Client: The target is an archaeal diphthine--ammonia ligase, with this sequence: MQLSVSSLKAVVLFSGGKDSSLALLWAINRRLKIEALVSIIPYREDSYMFHVPNVKLTELQAKAARLPYISFPSYGLKEEEVLELEKLLEKIDVDVVVSGVISSVYQKNRISEVCAKLGLESLTPLWHANETLLLLNLVNSGFDVKFSGVYALGFTRNWLGRKLDHSVIADLILLKKRYGISIAGEGGEYETVVLDAPFFKSRIVIIESETCWDGSRGQFLIKKAELMEKRSVEK

The starting binder is: MKTKLEKLKERIERDIKEFNGPEAKKLSKEILKILGSSKSEEEIEEKLIKLLKYFPRELGEIFRKIFFEPD

The predicted pose of the binder on its target:
């Protein structure tokens, strides 16, 4: 029997969008032991007055990946979110926290502060990645990513529910040239939901959905979704 | 002794050898020109993105492999 070195134990901060999901794939490829996916659930997600697209899908995504899942509520106050994250991380025996931050110094610093306080390492594999190359990586890694919300000038209703592919990347490049948007949506231009990934054991199939559009912004709301067995030969 | 830029160039040069098909030689030639004329990782990335409209699949594979490859 060979002596083995234990893998570093990790939590992945998981929103269910493209960035956190790519960071999760990175952590898996680095052979980190994923102790939990951690999601922040807005308190009023189910309120008819507030729409937060596809947040409840994070539990289904964790189930699709067969990874442990932990969530905690958010009441919209960022200082409370940091404190709740800290409390959670004190209870989990982990070495590192992985997140999908790309360019937000504010978000990166808040995560780093919690990690430093607790003696944990903060890993940000997407930090300052080229945004176009990040999207190419998602497509070529076999992610099924859909646009769940669009909020910036230049986007139209037809973007809602659209699957990320090479033609979408080309369209985003044009939108950047015309309107100065962030290709990765770092300015809040859009949100995404991941329905399949190379580490999913099952894929997510949308059963019922609704598109909401107010003339300038919109959301693709997944009302009902199910896990479905992946076929052994898909192209 | 190798710099990050030199390591990146070597990784890309290795990866383009995996390309095949009638357009592989043309793409490899364009990529080698970009590597030879570029003085930074950012410059390589910017120039390679200009090839995206012609070779999106091949470029995506290069950058996927780089992203996941340990240093």
């Amino acid at each position: 029997m060979q002596l083995s070195v234990s893998s570093l134990k990790a939590v992945v901060l998981f929103s269910g969008g493209k960035d956190s999901s790519l960071a999760l794939l990175w952590a898996i490829n680095r052979r980190l032991k994923i102790e939990a996916l951690v999601s922040i659930i807005p308190y009023r997600e189910d309120s008819y007055m507030f729409h937060v697209p596809n947040v409840k899908l994070t539990e289904l995504q964790a189930k699709a990946a067969r990874l442990p899942y932990i969530s905690f509520p958010s009441y919209g106050l960022k200082e409370e979110e940091v404190l709740e994250l800290e409390k959670l991380l004190e209870k989990i025996d982990v070495d590192v926290v992985v997140s999908g931050v790309i360019s937000s110094v504010y978000q990166k610093n808040r995560i780093s502060e919690v990690c430093a306080k607790l003696g944990l390492e903060s890993l940000t594999p997407l930090w300052h990645a080229n945004e176009t190359l990040l999207l190419l990586n998602l497509v070529n890694s076999g992610f099924d990513v859909k646009f769940s919300g669009v909020y910036a000038l230049g986007f139209t209703r037809n973007w809602l529910g659209r699957k990320l592919d090479h033609s979408v990347i080309a369209d985003l490049i044009l939108l950047k040239k015309r309107y100065g948007i962030s290709i990765a949506g770092e300015g809040g231009e859009y949100e995404t939901v991941v329905l399949d990934a190379p580490f999913f054991k099952s894929r997510i199939v949308i059963i019922e959905s609704e598109t909401c559009w107010d003339g300038s912004r919109g959301q693709f709301l997944i009302k009902k979704a199910e896990l479905m067995e992946k076929r052994s030969v898909e192209k | 002794m190798k710099t990050k830029l030199e390591k990146l160039k070597e990784r890309i040069e290795r990866d383009i050898k995996e390309f095949n098909g009638p357009e592989a030689k043309k793409l490899s030639k364009e990529i080698l020109k970009i590597l030879g004329s570029s003085k930074s990782e950012e410059e390589i990335e910017e120039k390679l993105i200009k090839l995206l409209k012609y070779f999106p699949r091949e470029l995506g594979e290069i950058f996927r492999k780089i992203f996941f490859e340990p240093d």

Consultant: Everything I say about structure and binding comes from computational predictions, not measurements.

Client: The first step combines K4->R, I49->F and R64->F in the binder. What happens?

Consultant: Predicted affinity is much lower. Originally, binder I49 rests on target T132 and L133, R64 lies against target N137 and S141, and K4 has no lasting contact. The variant has no reliable placement, so no single swap can be blamed.

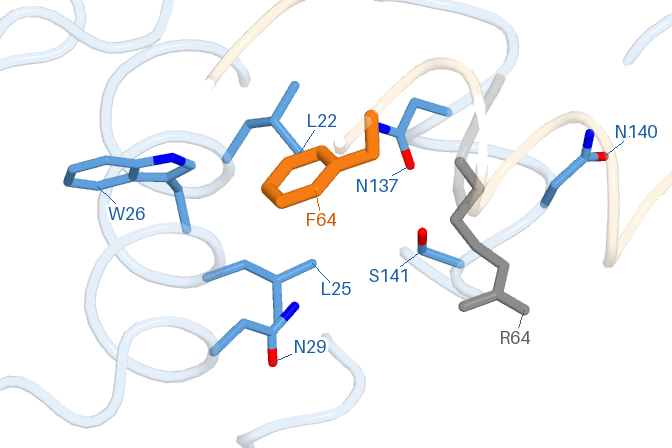
R64->F near target W26, N137 and S141, with the old side chain gray, the new one orange and target residues blue. Only one of the repeated predictions is pictured each time, with dashes for its possible hydrogen bonds; only those that persist from model to model count as bonds in the text.

Client: What about E42->D, in the binder's third helix?

Consultant: This also gives much lower predicted affinity. The swap shortens an acidic side chain that has no stable contact with the target, yet the binding mode becomes uncertain. The contacts don't explain why.

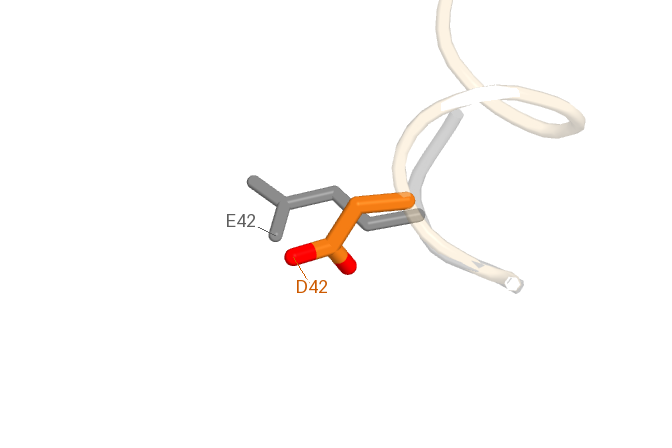
E42->D laid onto the starting pose, with no target residue close enough to draw.

Client: And F67->L, in the fourth helix?

Consultant: Predicted affinity ends up far lower. Binder F67 nestles among target L22, W26, P125, L126 and N137, whereas the leucine variant finds no convincing pose. The starting interface may depend on that large ring.

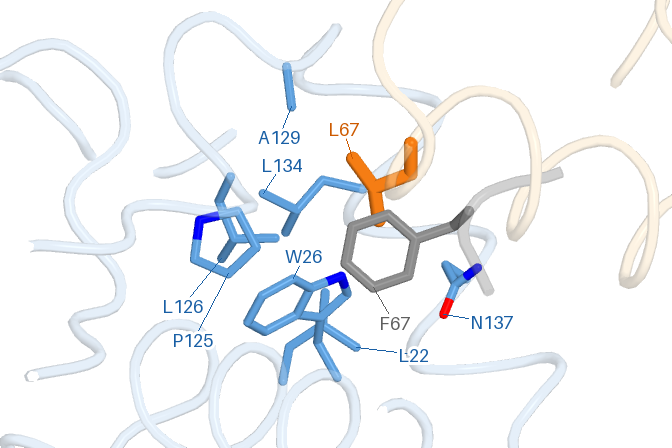
F67->L among target L22, W26, P125 and L126.

Client: Next come E45->I, I49->F and R64->F together.

Consultant: Predicted affinity is much higher, and this becomes the baseline. The binder shifts on the target. Where its E45 touched only target L133, I45 covers N130, T132 and L133. Position 49 leaves T132 and L133 for a largely nonpolar patch of target L136, H166, I169, A170 and I173. F64 trades arginine's packing for a backbone hydrogen bond with target N137.

Binder E46 and F63 gain contacts, while L52, P56 and R57 lose their original ones. Better burial of nonpolar surface probably helps, but the credit is shared: both phenylalanines were also in the first step.

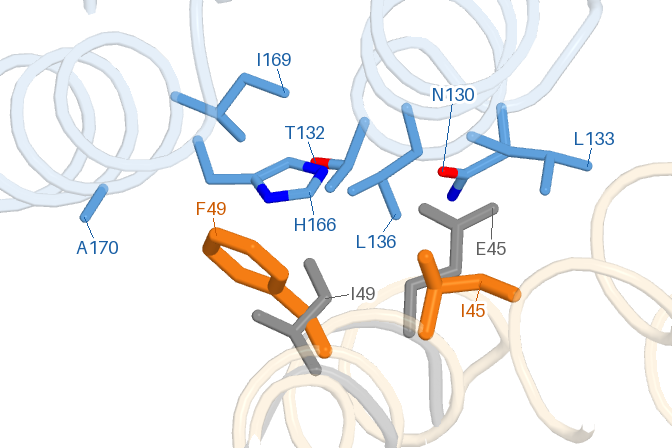
I49->F and E45->I near target T132, L133, L136 and I169, with the old binder laid onto the new pose.

Client: From that baseline, what does F49->S do?

Consultant: It leaves predicted affinity much lower. Of the patch under the ring, serine reaches only target L136, and binder E46 loses target I173 too. A small polar group seems unable to cover this surface.

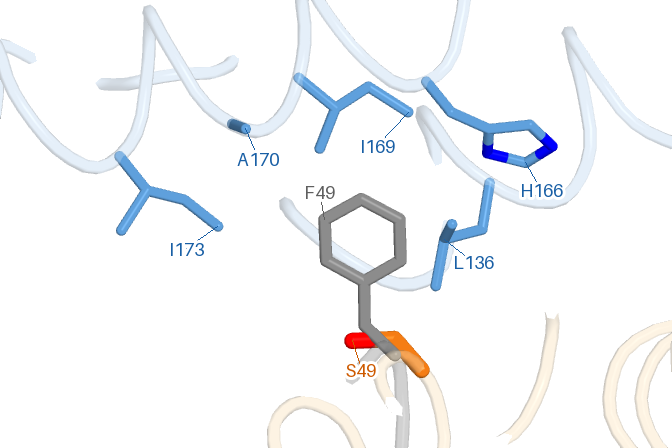
F49->S facing target L136, H166, I169, A170 and I173.

Client: How about I45->L?

Consultant: Predicted affinity is far lower. Leucine touches the same target N130, T132 and L133, and binder F67 even gains L133, so the contacts offer no explanation. Isoleucine's branch near the backbone may simply fit better.

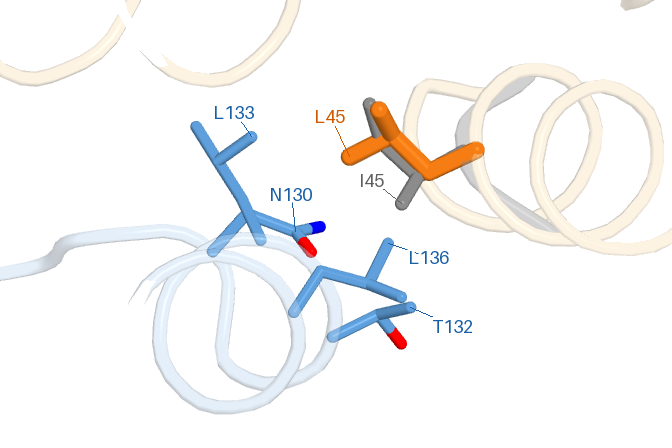
I45->L beside target N130, T132 and L133.

Client: What does E42->D do on this baseline?

Consultant: Here predicted affinity is higher, and the swap is carried forward. In the shifted pose, binder E42 lies against target K176 and forms a salt bridge with it. Aspartate gives up the packing, keeps the bridge and adds a hydrogen bond to target N130, while binder F67 gains target L134. The shorter side chain apparently suits two polar partners it lacked in the starting pose.

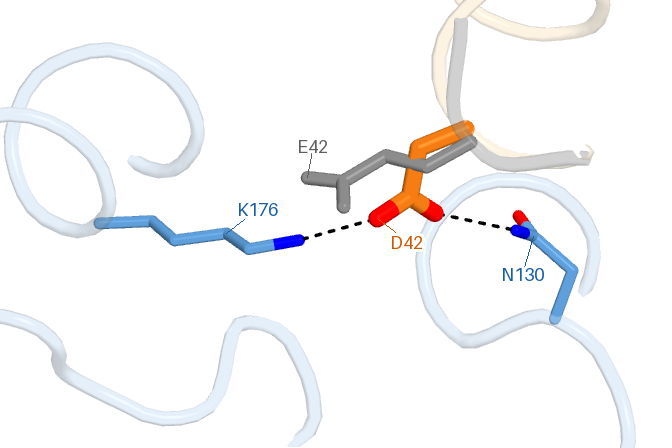
E42->D with target N130 and K176.

Client: And F67->L, now that D42 is in place?

Consultant: Predicted affinity is about the same, so the baseline keeps F67. Leucine retains target L22, L126 and L134 and exchanges W26 for N137, which binder F68 lets go. Stronger anchoring elsewhere may make the smaller side chain tolerable now.

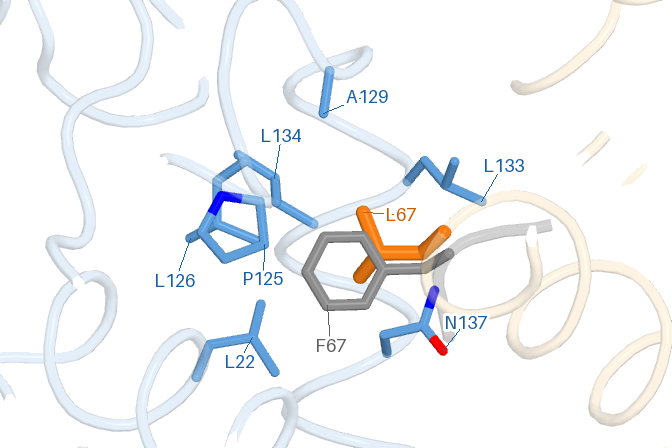
F67->L near target L22, L126, L134 and N137.

Client: Suppose F67->L comes with L52->I and P70->R?

Consultant: Again, predicted affinity is essentially unchanged, and the baseline stays. Binder I52 touches target H166 as leucine does, and L67 exchanges target L22 and W26 for L133 and N137. Proline's contact with target R30 gives way to arginine resting on target A129 and hydrogen bonding to the backbone of P125 and W127. But binder K4, I45 and F68 each lose a contact, so gains and losses may cancel.

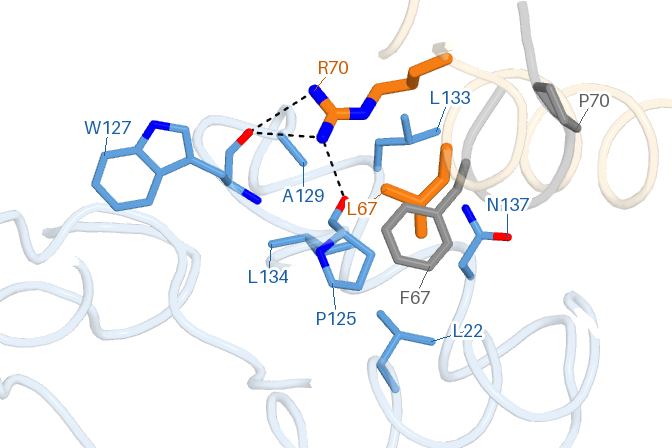
F67->L and P70->R near target P125, W127, A129 and L134.

Client: What about K4->F, F67->L and F68->Y together?

Consultant: That combination has much lower predicted affinity, with no dependable pose. In the baseline, binder K4 hydrogen bonds to the backbone of target H128, which a phenylalanine side chain cannot do, and F68 sits against target L25, W26, N29 and N137. Since F67->L alone is tolerated, suspicion falls on the other swaps or the combination.

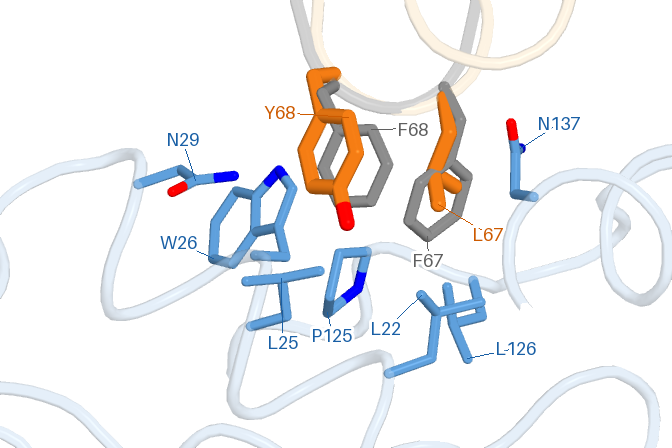
F68->Y and F67->L near target L22, L25, W26 and N29.

Client: And K4->R alone, in the first helix?

Consultant: There is no real change in predicted affinity, so K4 stays. Arginine donates a hydrogen bond to the target H128 backbone just as lysine does, although binder I45 loses target N130. Either long, basic side chain seems to serve.

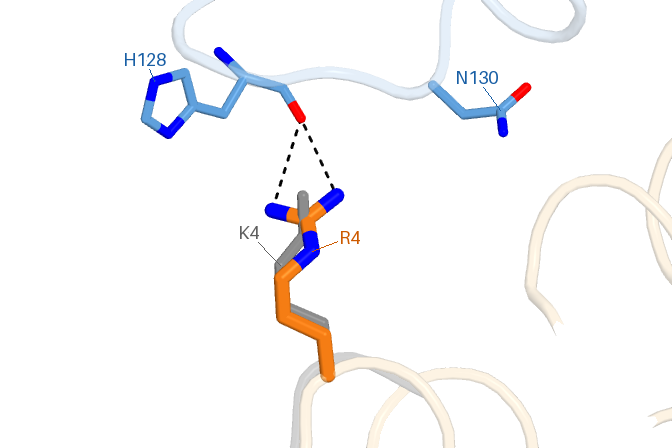
K4->R beside target H128 and N130.

Client: What does F49->N give?

Consultant: Far lower predicted affinity. Like serine, asparagine keeps only target L136, and binder L52 also loses target H166. Both results suggest that this patch needs a large nonpolar side chain.

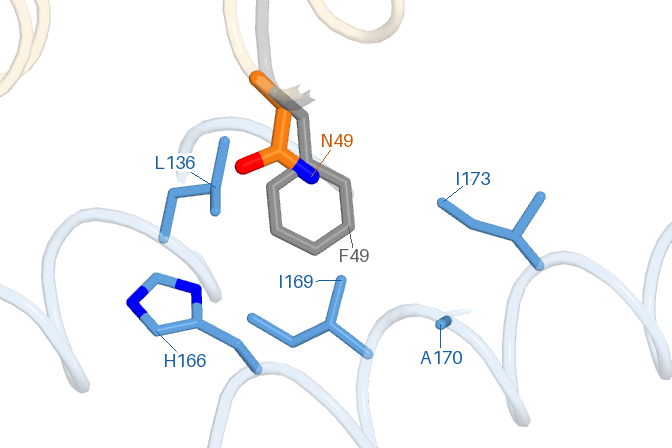
F49->N facing target L136, H166, I169, A170 and I173.

Client: How does F68->Y fare by itself?

Consultant: Predicted affinity is much lower. Tyrosine retains target L25 and N137 but loses W26, N29 and the backbone hydrogen bond with R30. Binder F67 slips off target W26, and P70 off target R30. The added hydroxyl may not fit, and it could account for much of the loss in the earlier combination.

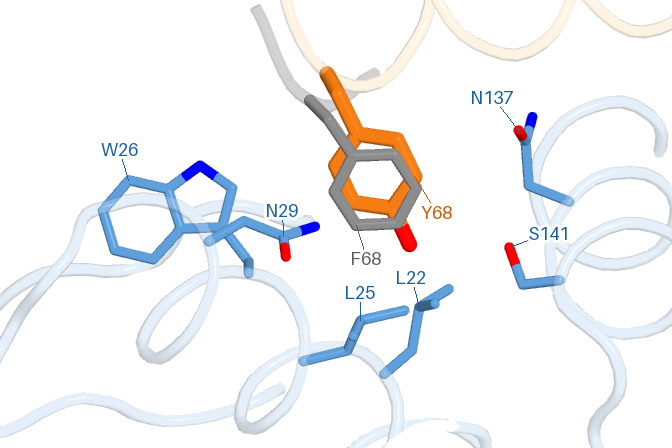
F68->Y near target L25, W26, N29 and N137.

Client: And F68->T?

Consultant: With threonine, predicted affinity is far lower as well. It holds no lasting contact with the target, and binder F67 and P70 lose the same partners as with tyrosine. The site appears to need both phenylalanine's bulk and its nonpolar tip.

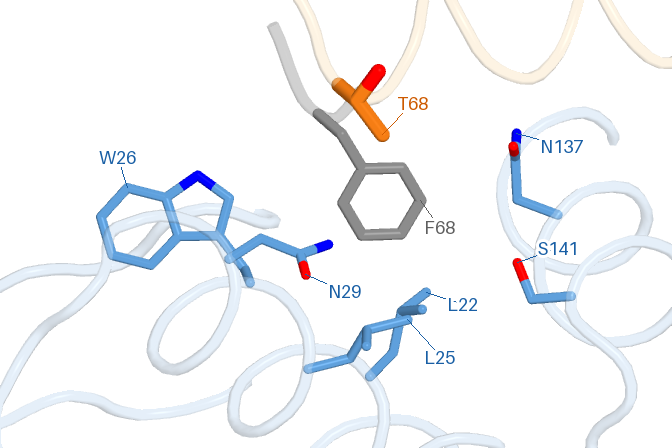
F68->T near target L25, W26, N29 and N137.

Client: What about F63->N, earlier in that helix?

Consultant: The result is much lower predicted affinity. Asparagine keeps target L136 and the backbone hydrogen bond with N137 but loses L133, while binder F67 trades target W26 for N137. A polar amide is probably a poor partner for two leucines.

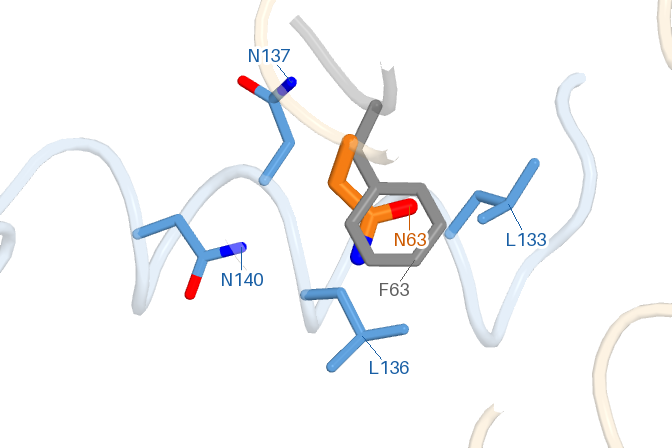
F63->N beside target L133, L136 and N137.

Client: And L52->E, in the third helix?

Consultant: Predicted affinity is higher, making this the baseline. Leucine's contact with target H166 is replaced by a hydrogen bond from target N140 to the glutamate. With leucine and isoleucine looking similar here, this spot seems to reward a polar partner.

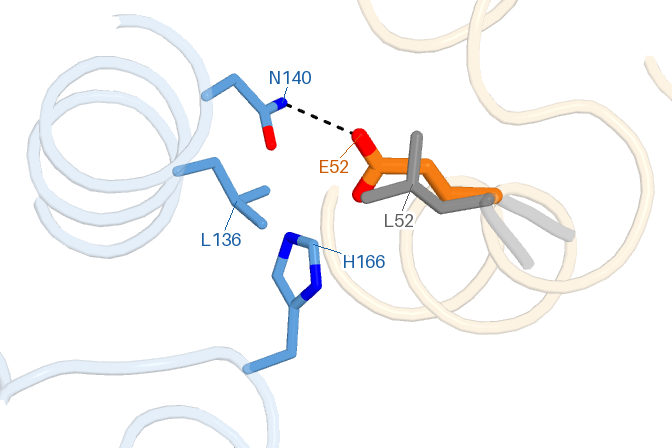
L52->E near target L136, N140 and H166.

Client: Which design is best overall?

Consultant: That one, carrying E42->D, E45->I, I49->F, L52->E and R64->F. Its predicted affinity is much higher than the starting binder's, and its interface is modelled with confidence. Its sequence is: MKTKLEKLKERIERDIKEFNGPEAKKLSKEILKILGSSKSEDEIIEKLFKLEKYFPRELGEIFFKIFFEPD

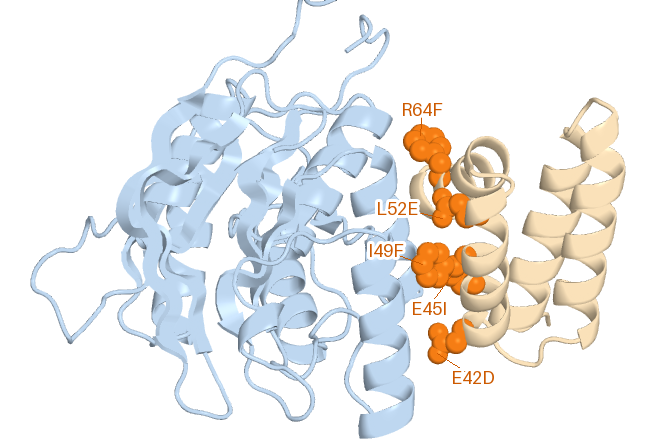
The final complex, with the target pale blue, the binder pale orange and the changed side chains as orange spheres.

Client: So what does this target want from a binder?

Consultant: The predictions favor a nonpolar core supplied by the third and fourth helices. Binder F49 covers the target patch around L136, I169 and I173, I45 fits against target T132 and L133, and F63 spans target L133 and L136. F68 lies on target L25 and W26, while position 67, facing target L22 and L126, accepts phenylalanine or, in the improved pose, leucine. F64 has no lasting contact in the final model, so its value is unclear.

Around that core, they favor matched polar groups: binder D42 for target N130 and K176, E52 for target N140, and lysine or arginine at 4 for the target H128 backbone. They argue against small polar residues at 49, 63 and 68, and even against the near matches of leucine at 45 and tyrosine at 68.